# Reading a minibinder's interface with an Aha1-like protein

The target is a Bacteroidota protein containing an Activator of Hsp90 ATPase homologue 1/2-like C-terminal domain, and the sequence here may cover just one domain of it. Its site spans strands, helices and loops, mixing aromatic side chains with acidic ones.

Target sequence: MYKPLNINKKDIVIEAQMLVRRPVADVFTAFIDPEITRHFWFTSGSSILEKGKTVVWTWEMYGVSAEVEVLDILTNEKISVLWGEPRTHIDFLFRPVSPASTYVQIRNYGFEVLEDEQLISFLTDSTGGFTTVVDGLKVYMEQGINPGLIADKFPAGH

The starting design, an 86-residue helical minibinder: SPDREMEERMRERLELFERRARDPAYRERVRERLRRRGLSEEEGVSILAFDMLEGLAADLGPLSPGQRRVLREMREAARRLVREVQ

This is the structural model for those sequences.
């Protein structure tokens, strides 16, 4: 049995961030339009994100799909969604640093529903995953290449 | 090795799901989710398999043979639940 954590789970926020040298509208649209997002994150999306709609993000190589409920969209500023079971929150935050650069932050939270035994594993996995997403975003947006970061994180055969 | 460590973490997630799948409250939530969305069996399987992996899915690369086996077991477990609650 794991030792109980001495922290308030509702205060936990996982953060991943990156400066992307592209205008805020472009970086924001990269998360709205799955035809763009698929180059650095999931491989297929059912539709563009719209407030109040649920979309499906699919990692086709694994045969798994996230149901993503879009809670709010503030154009060029914020996208808020729910995903997973138990459902947790993801906020995508966009701040122009200059006309040609954007600070992106992904925040994952709402972990009060998790058992303490699984919490650390969840936080570690989520931090690593979203960090890989913002890294891939930067490479794709700035260099126009799909860097394969997710596929290369735990390569088959060692 | 990284492949074996990941396989073990995936198996732990599958075991958690199998315990959860016996919980009537969880089963009812799955049933309502599938009905509300009008999901096909295969869509339901894919969504439940994601729920087992969630953050871990972003860390997966090309699957080793052992990892592919666990993922198949995850999808089979999800399929059993989908069929039982439909």

Every structure and outcome here is a computer model's view of the interface, and none comes from an experiment. Each variant makes a swap or two in the best design so far, called the parent, and is compared with it.

## Helix 3, from the strand edge to Phe122

S46L is expected to weaken binding severely. In the parent, the binder's Ser46 lies against the target's Val64, hydrogen-bonds to the backbone of Gly63 and pairs backbone to backbone with Ser65. With leucine there, the binder cannot be placed reliably at all. Such a close approach probably leaves little room for a bulky side chain that cannot hydrogen-bond. Serine stays.

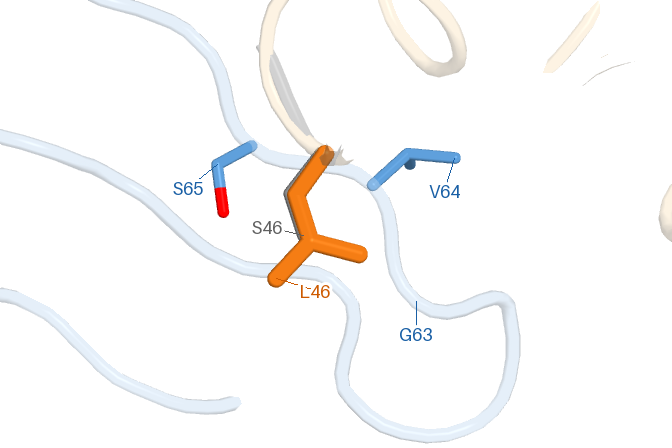
S46L, laid onto the parent's pose near target Gly63, Val64 and Ser65, with the old side chain gray, the new one orange and target residues blue. Only one of the repeated predictions is pictured each time, with dashes for its possible hydrogen bonds; the discussion ignores those that don't recur across predictions.

Relative to the parent, E54M makes the design a better predicted binder. Glu54 rests against the target's Phe122, and methionine keeps that contact while reaching Gly84 and Pro86. The extra packing may help, as may removing a negative charge from an already acidic neighborhood. This variant becomes the parent.

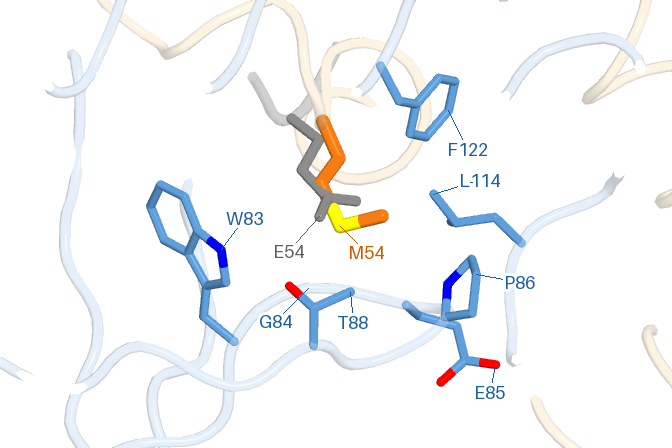
E54M among target residues including Trp83, Gly84, Pro86 and Phe122.

Carrying G55P, the binder is predicted to attach about as firmly as before. Gly55 only grazes the target's Phe122, Asp125 and Ser126, whereas the proline ring settles against them, and the binder's Met54 now meets the target's Trp83. Proline can strain a helix, which might offset the added contact. The swap is not kept.

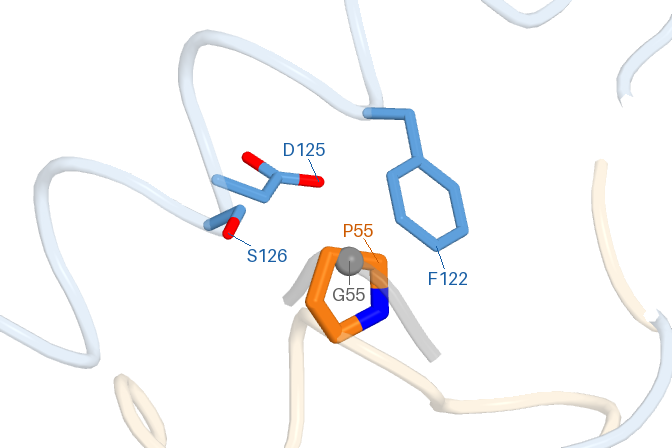
G55P beside target Phe122, Asp125 and Ser126.

Once G55S+D59A is introduced, the modeled interaction remains about as strong. Serine sits against the target's Phe122 and Ser126. Alanine gives up the salt bridge from the binder's Asp59 to the target's Lys153 and lies against Phe154. A gain and a loss may cancel, or neither may matter much, and the parent is unchanged.

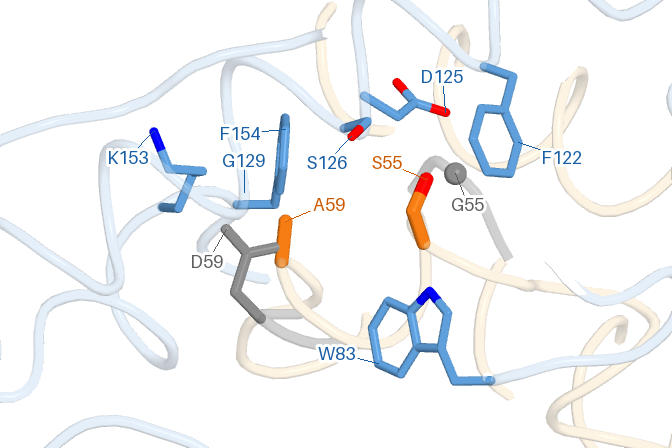
G55S+D59A with target residues including Phe122, Ser126, Lys153 and Phe154.

Predicted affinity for the M54R variant stays about the same. Arginine covers much the same surface as methionine and adds hydrogen bonds to the target's backbone at Trp83, Glu85 and Pro86. Pulling a charged group out of water is costly, so in this setting the new bonds may only cover that cost. The parent keeps Met54.

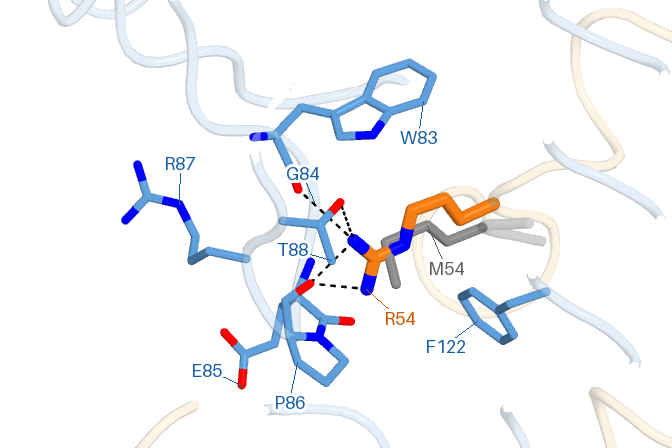
M54R beside the target stretch from Trp83 to Thr88, along with Phe122.

## Around the binder's loops and helix 1

What is modeled next is S1T+L63M, and it appears to leave binding essentially unaffected. The binder's Ser1 brushes the target's His158, while threonine finds no lasting partner. In the loop after helix 3, methionine leans on the target's Tyr62 just as leucine does. One greasy side chain seems to substitute for another, and neither swap is adopted.

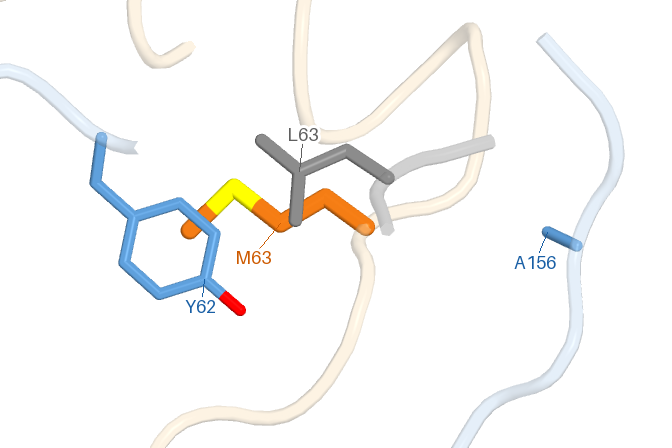
L63M with target Tyr62 and Ala156.

The prediction for E12H+A58K is weaker binding. Binder position 12 makes no sustained contact with either side chain, and position 58 trades a glancing touch on the target's Ile150 for one on Asp125. Elsewhere, the binder's Pro62 picks up the target's Pro155, but the target's Asp125 loses both its salt bridge to binder Arg9 and its packing with binder Leu56. This suggests a shifted pose, though either swap could be responsible. Both are dropped.

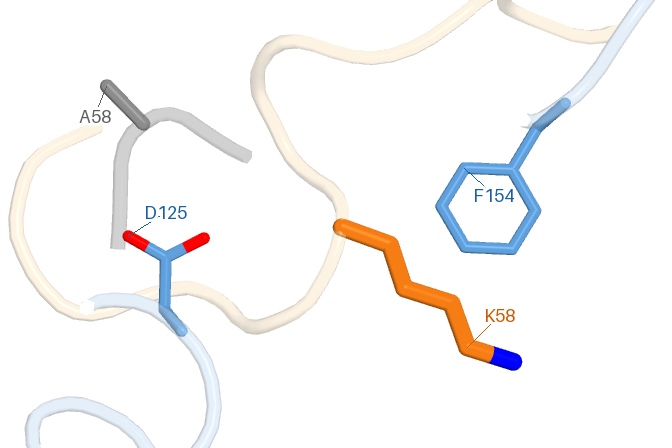
A58K near target Asp125 and Phe154, with the parent laid onto the new pose.

## The target's strands and nearby glutamates

Compared with the parent, R29F+F50S gives a far poorer predicted binder, with no dependable placement on the target. In the parent, Arg29 forms a salt bridge with the target's Glu85, and Phe50 nestles among the target's Trp59, Val64, Ser65, Ala66, Trp83 and Gly84. Phenylalanine cannot replace the charge, and serine is too small and polar to replace the ring. The two losses cannot be separated here, and the parent stands.

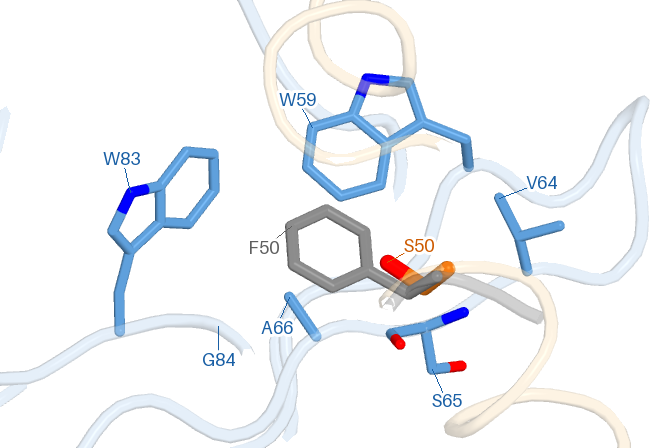
F50S among target residues including Trp59, Val64, Ala66 and Trp83.

With R33A, the binder is expected to hold on far less firmly. Arg33 reaches from helix 2 to form a salt bridge with the target's Glu67, while alanine makes no lasting contact. Because this swap comes alone, it points to that charge pair as an important anchor. Arg33 is retained.

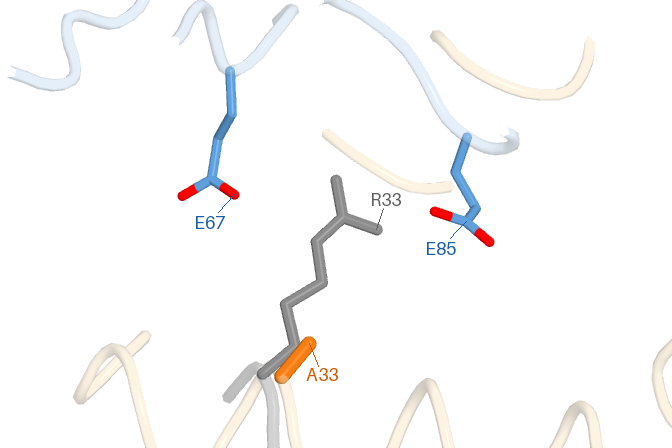
R33A with target Glu67 and Glu85.

## Helix 3 among the target's aromatic rings

Once G55P+A57V is introduced, the predicted interaction strengthens. Proline again fits against the target's Phe122, Asp125 and Ser126, and the binder's Met54 again gains the target's Trp83. The new feature is Val57, which reaches the target's Trp59 and Tyr62 where alanine has no regular contact.

Since G55P alone makes little difference to the same parent, valine is what tips the balance, probably by filling a hydrophobic gap. Whether it would do so without the proline is untested. Both swaps pass into the new parent.

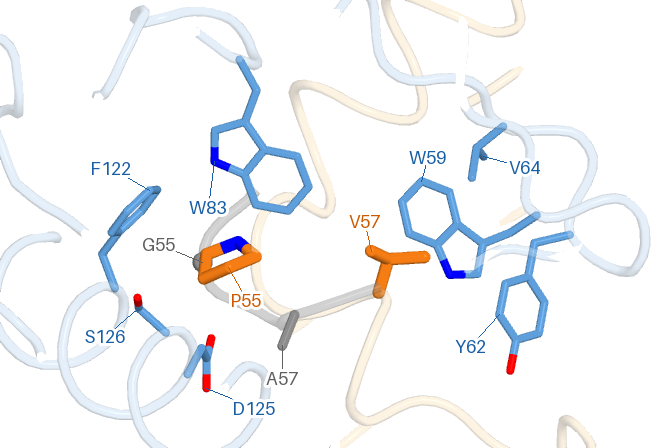
G55P+A57V with target residues including Trp59, Tyr62, Phe122 and Asp125.

Predicted affinity for the V57Y variant goes down. Tyrosine loses valine's hold on the target's Trp59 and Tyr62 and finds nothing stable in its place. The salt bridges from binder Arg13 to target Asp125 and from binder Arg29 to target Glu85 also disappear, as does Met54's contact with target Trp83. The ring is probably too large for the space and displaces the binder. Valine stays.

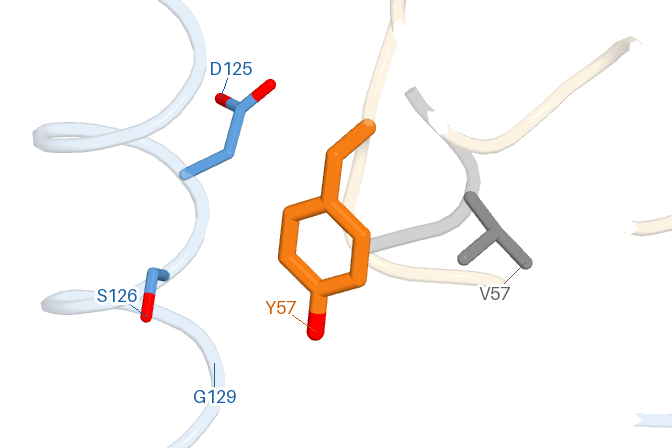
V57Y near target Asp125, Ser126 and Gly129, with the parent laid onto the new pose.

M54R is now modeled on the parent carrying Pro55 and Val57, and it appears to enhance binding greatly. Arginine preserves methionine's packing against the target's Trp83, Gly84 and Phe122. It also hydrogen-bonds to the backbone of Trp83, Glu85 and Pro86, and to Thr88. Elsewhere, the binder's Arg37 settles against the target's Glu67, while the target's Asp125 loses its salt bridge with binder Arg13 but is relieved of the nearby negative charge of binder Asp59.

Why does a previously neutral swap now help? The backbone bonds appear both times, but the bond to the target's Thr88 is new. Plausibly, the binder's Pro55 and Val57 seat the helix so that arginine can satisfy its polar groups more fully. This variant becomes the parent.

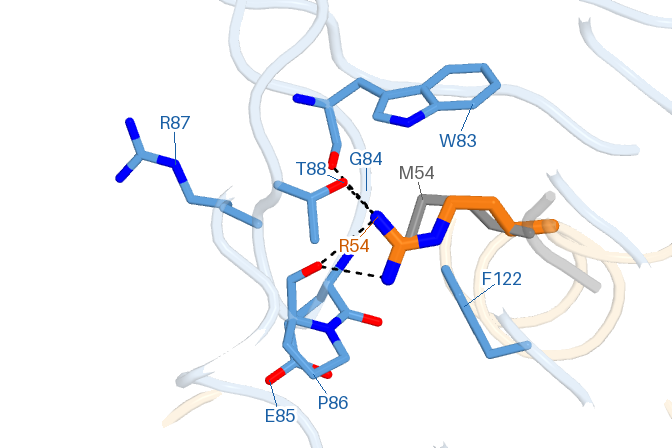
M54R with target residues including Trp83, Glu85, Pro86, Thr88 and Phe122.

F50V is expected to weaken binding sharply. Valine still touches the target's Trp59, Val64, Ser65 and Ala66, but it no longer reaches Trp83. Being hydrophobic is apparently not enough here, and the pocket seems to need the length and broad face of a ring. Phe50 remains.

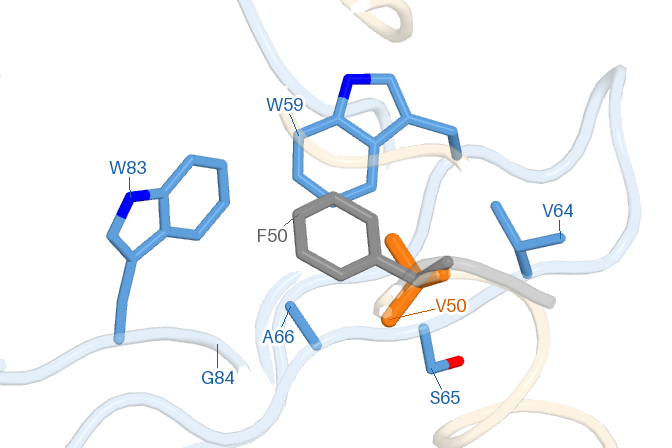
F50V among target residues including Trp59, Val64, Ala66 and Trp83.

Relative to the parent, R37L+R54Q makes a much poorer predicted binder. Leucine stays in contact with the target's Glu67 but cannot form Arg37's salt bridge, although the binder's Arg36 steps in to make one. Glutamine hydrogen-bonds to the target's Trp83 and touches Phe122, but lacks arginine's bonds to Glu85, Pro86 and Thr88. Either loss could contribute, and neither swap is kept.

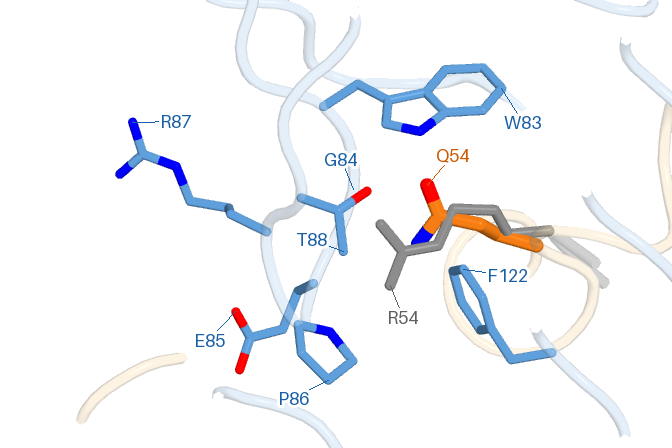
R54Q beside target Trp83 through Thr88, along with Phe122.

## The target's exposed backbone

Carrying S46Q+L71I, the binder is predicted to attach much less firmly. Glutamine keeps the backbone pairing with the target's Ser65, adds a hydrogen bond to that residue and lies against Gly63 and Val64, but serine's bond to the Gly63 backbone is gone. The binder's Ala49 gains contact with the target's Val64, and on helix 4, isoleucine meets the target's Tyr62 as leucine does.

These contacts do not readily explain so large a drop. A need for serine at binder position 46 would fit S46L too, but isoleucine is less suited to helices than leucine and may share the blame. The parent is unchanged.

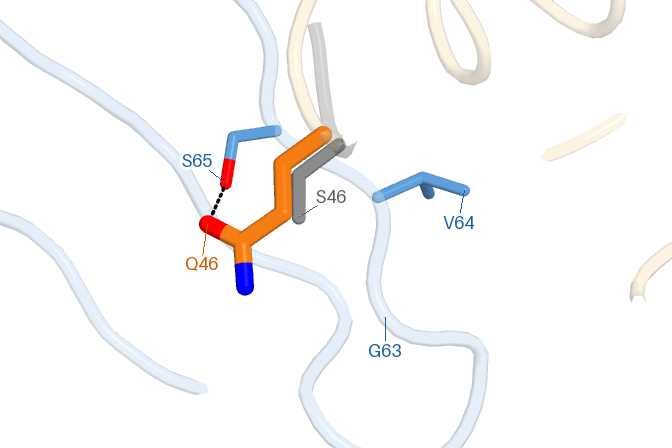
S46Q beside target Gly63, Val64 and Ser65.

Once R54V is introduced, the computed interaction weakens greatly. Valine touches the target's Trp83 but loses Gly84, Phe122 and all of arginine's hydrogen bonds to the target. The target's Asp125 regains its salt bridge with binder Arg13, along with its uncomfortable closeness to binder Asp59. A short, nonpolar side chain seems to have neither the reach nor the chemistry for this loop, so Arg54 stays.

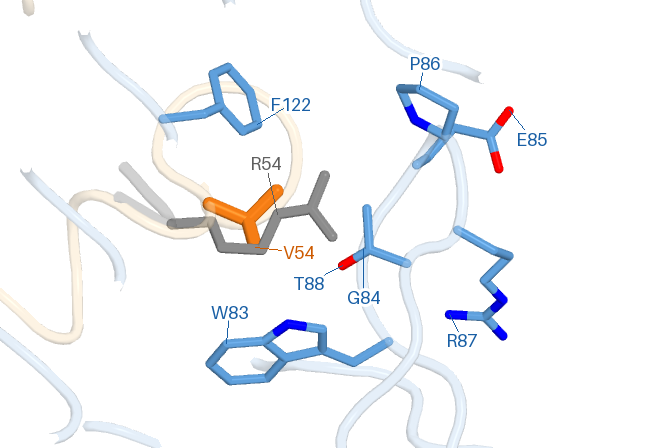
R54V with target residues including Trp83, Glu85, Pro86, Thr88 and Phe122.

## The whole interface

The best design overall carries E54R+G55P+A57V relative to the start. It is predicted to bind far better than the starting design, and its interface is modeled with confidence.

Final sequence: SPDREMEERMRERLELFERRARDPAYRERVRERLRRRGLSEEEGVSILAFDMLRPLVADLGPLSPGQRRVLREMREAARRLVREVQ

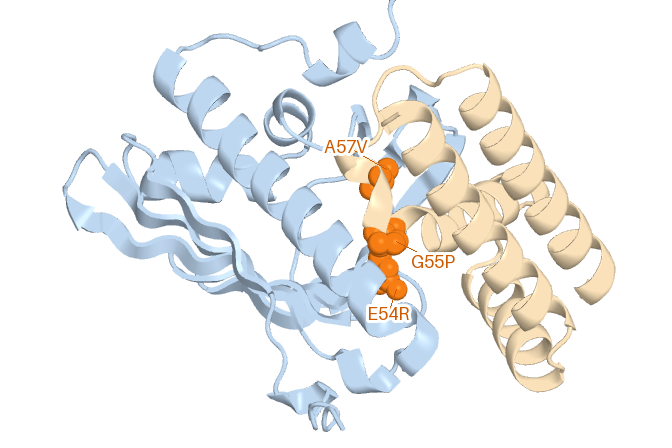
The final complex, with the target pale blue, the binder pale orange and the side chains changed by E54R+G55P+A57V as orange spheres.

The predictions favor a binder whose helix 3 matches the target in both size and chemistry. At binder position 50, they favor an aromatic ring that reaches the target's Trp59 and Trp83. At 57, they favor a compact hydrophobic side chain against the target's Trp59 and Tyr62. At 54, arginine does best, hydrogen-bonding along the target's Trp83 to Thr88 stretch, although its advantage over methionine appears only in the design with Pro55 and Val57. A swap that looks neutral can be worth revisiting once its neighbors change.

Around that core, the predictions favor a small, polar serine at binder position 46 beside the target's strand, and positive charge on helix 2, especially Arg33, facing the target's Glu67. They argue against adding bulk at binder positions 46 or 57, shrinking the side chains at 50 or 54, and removing the charge at 33.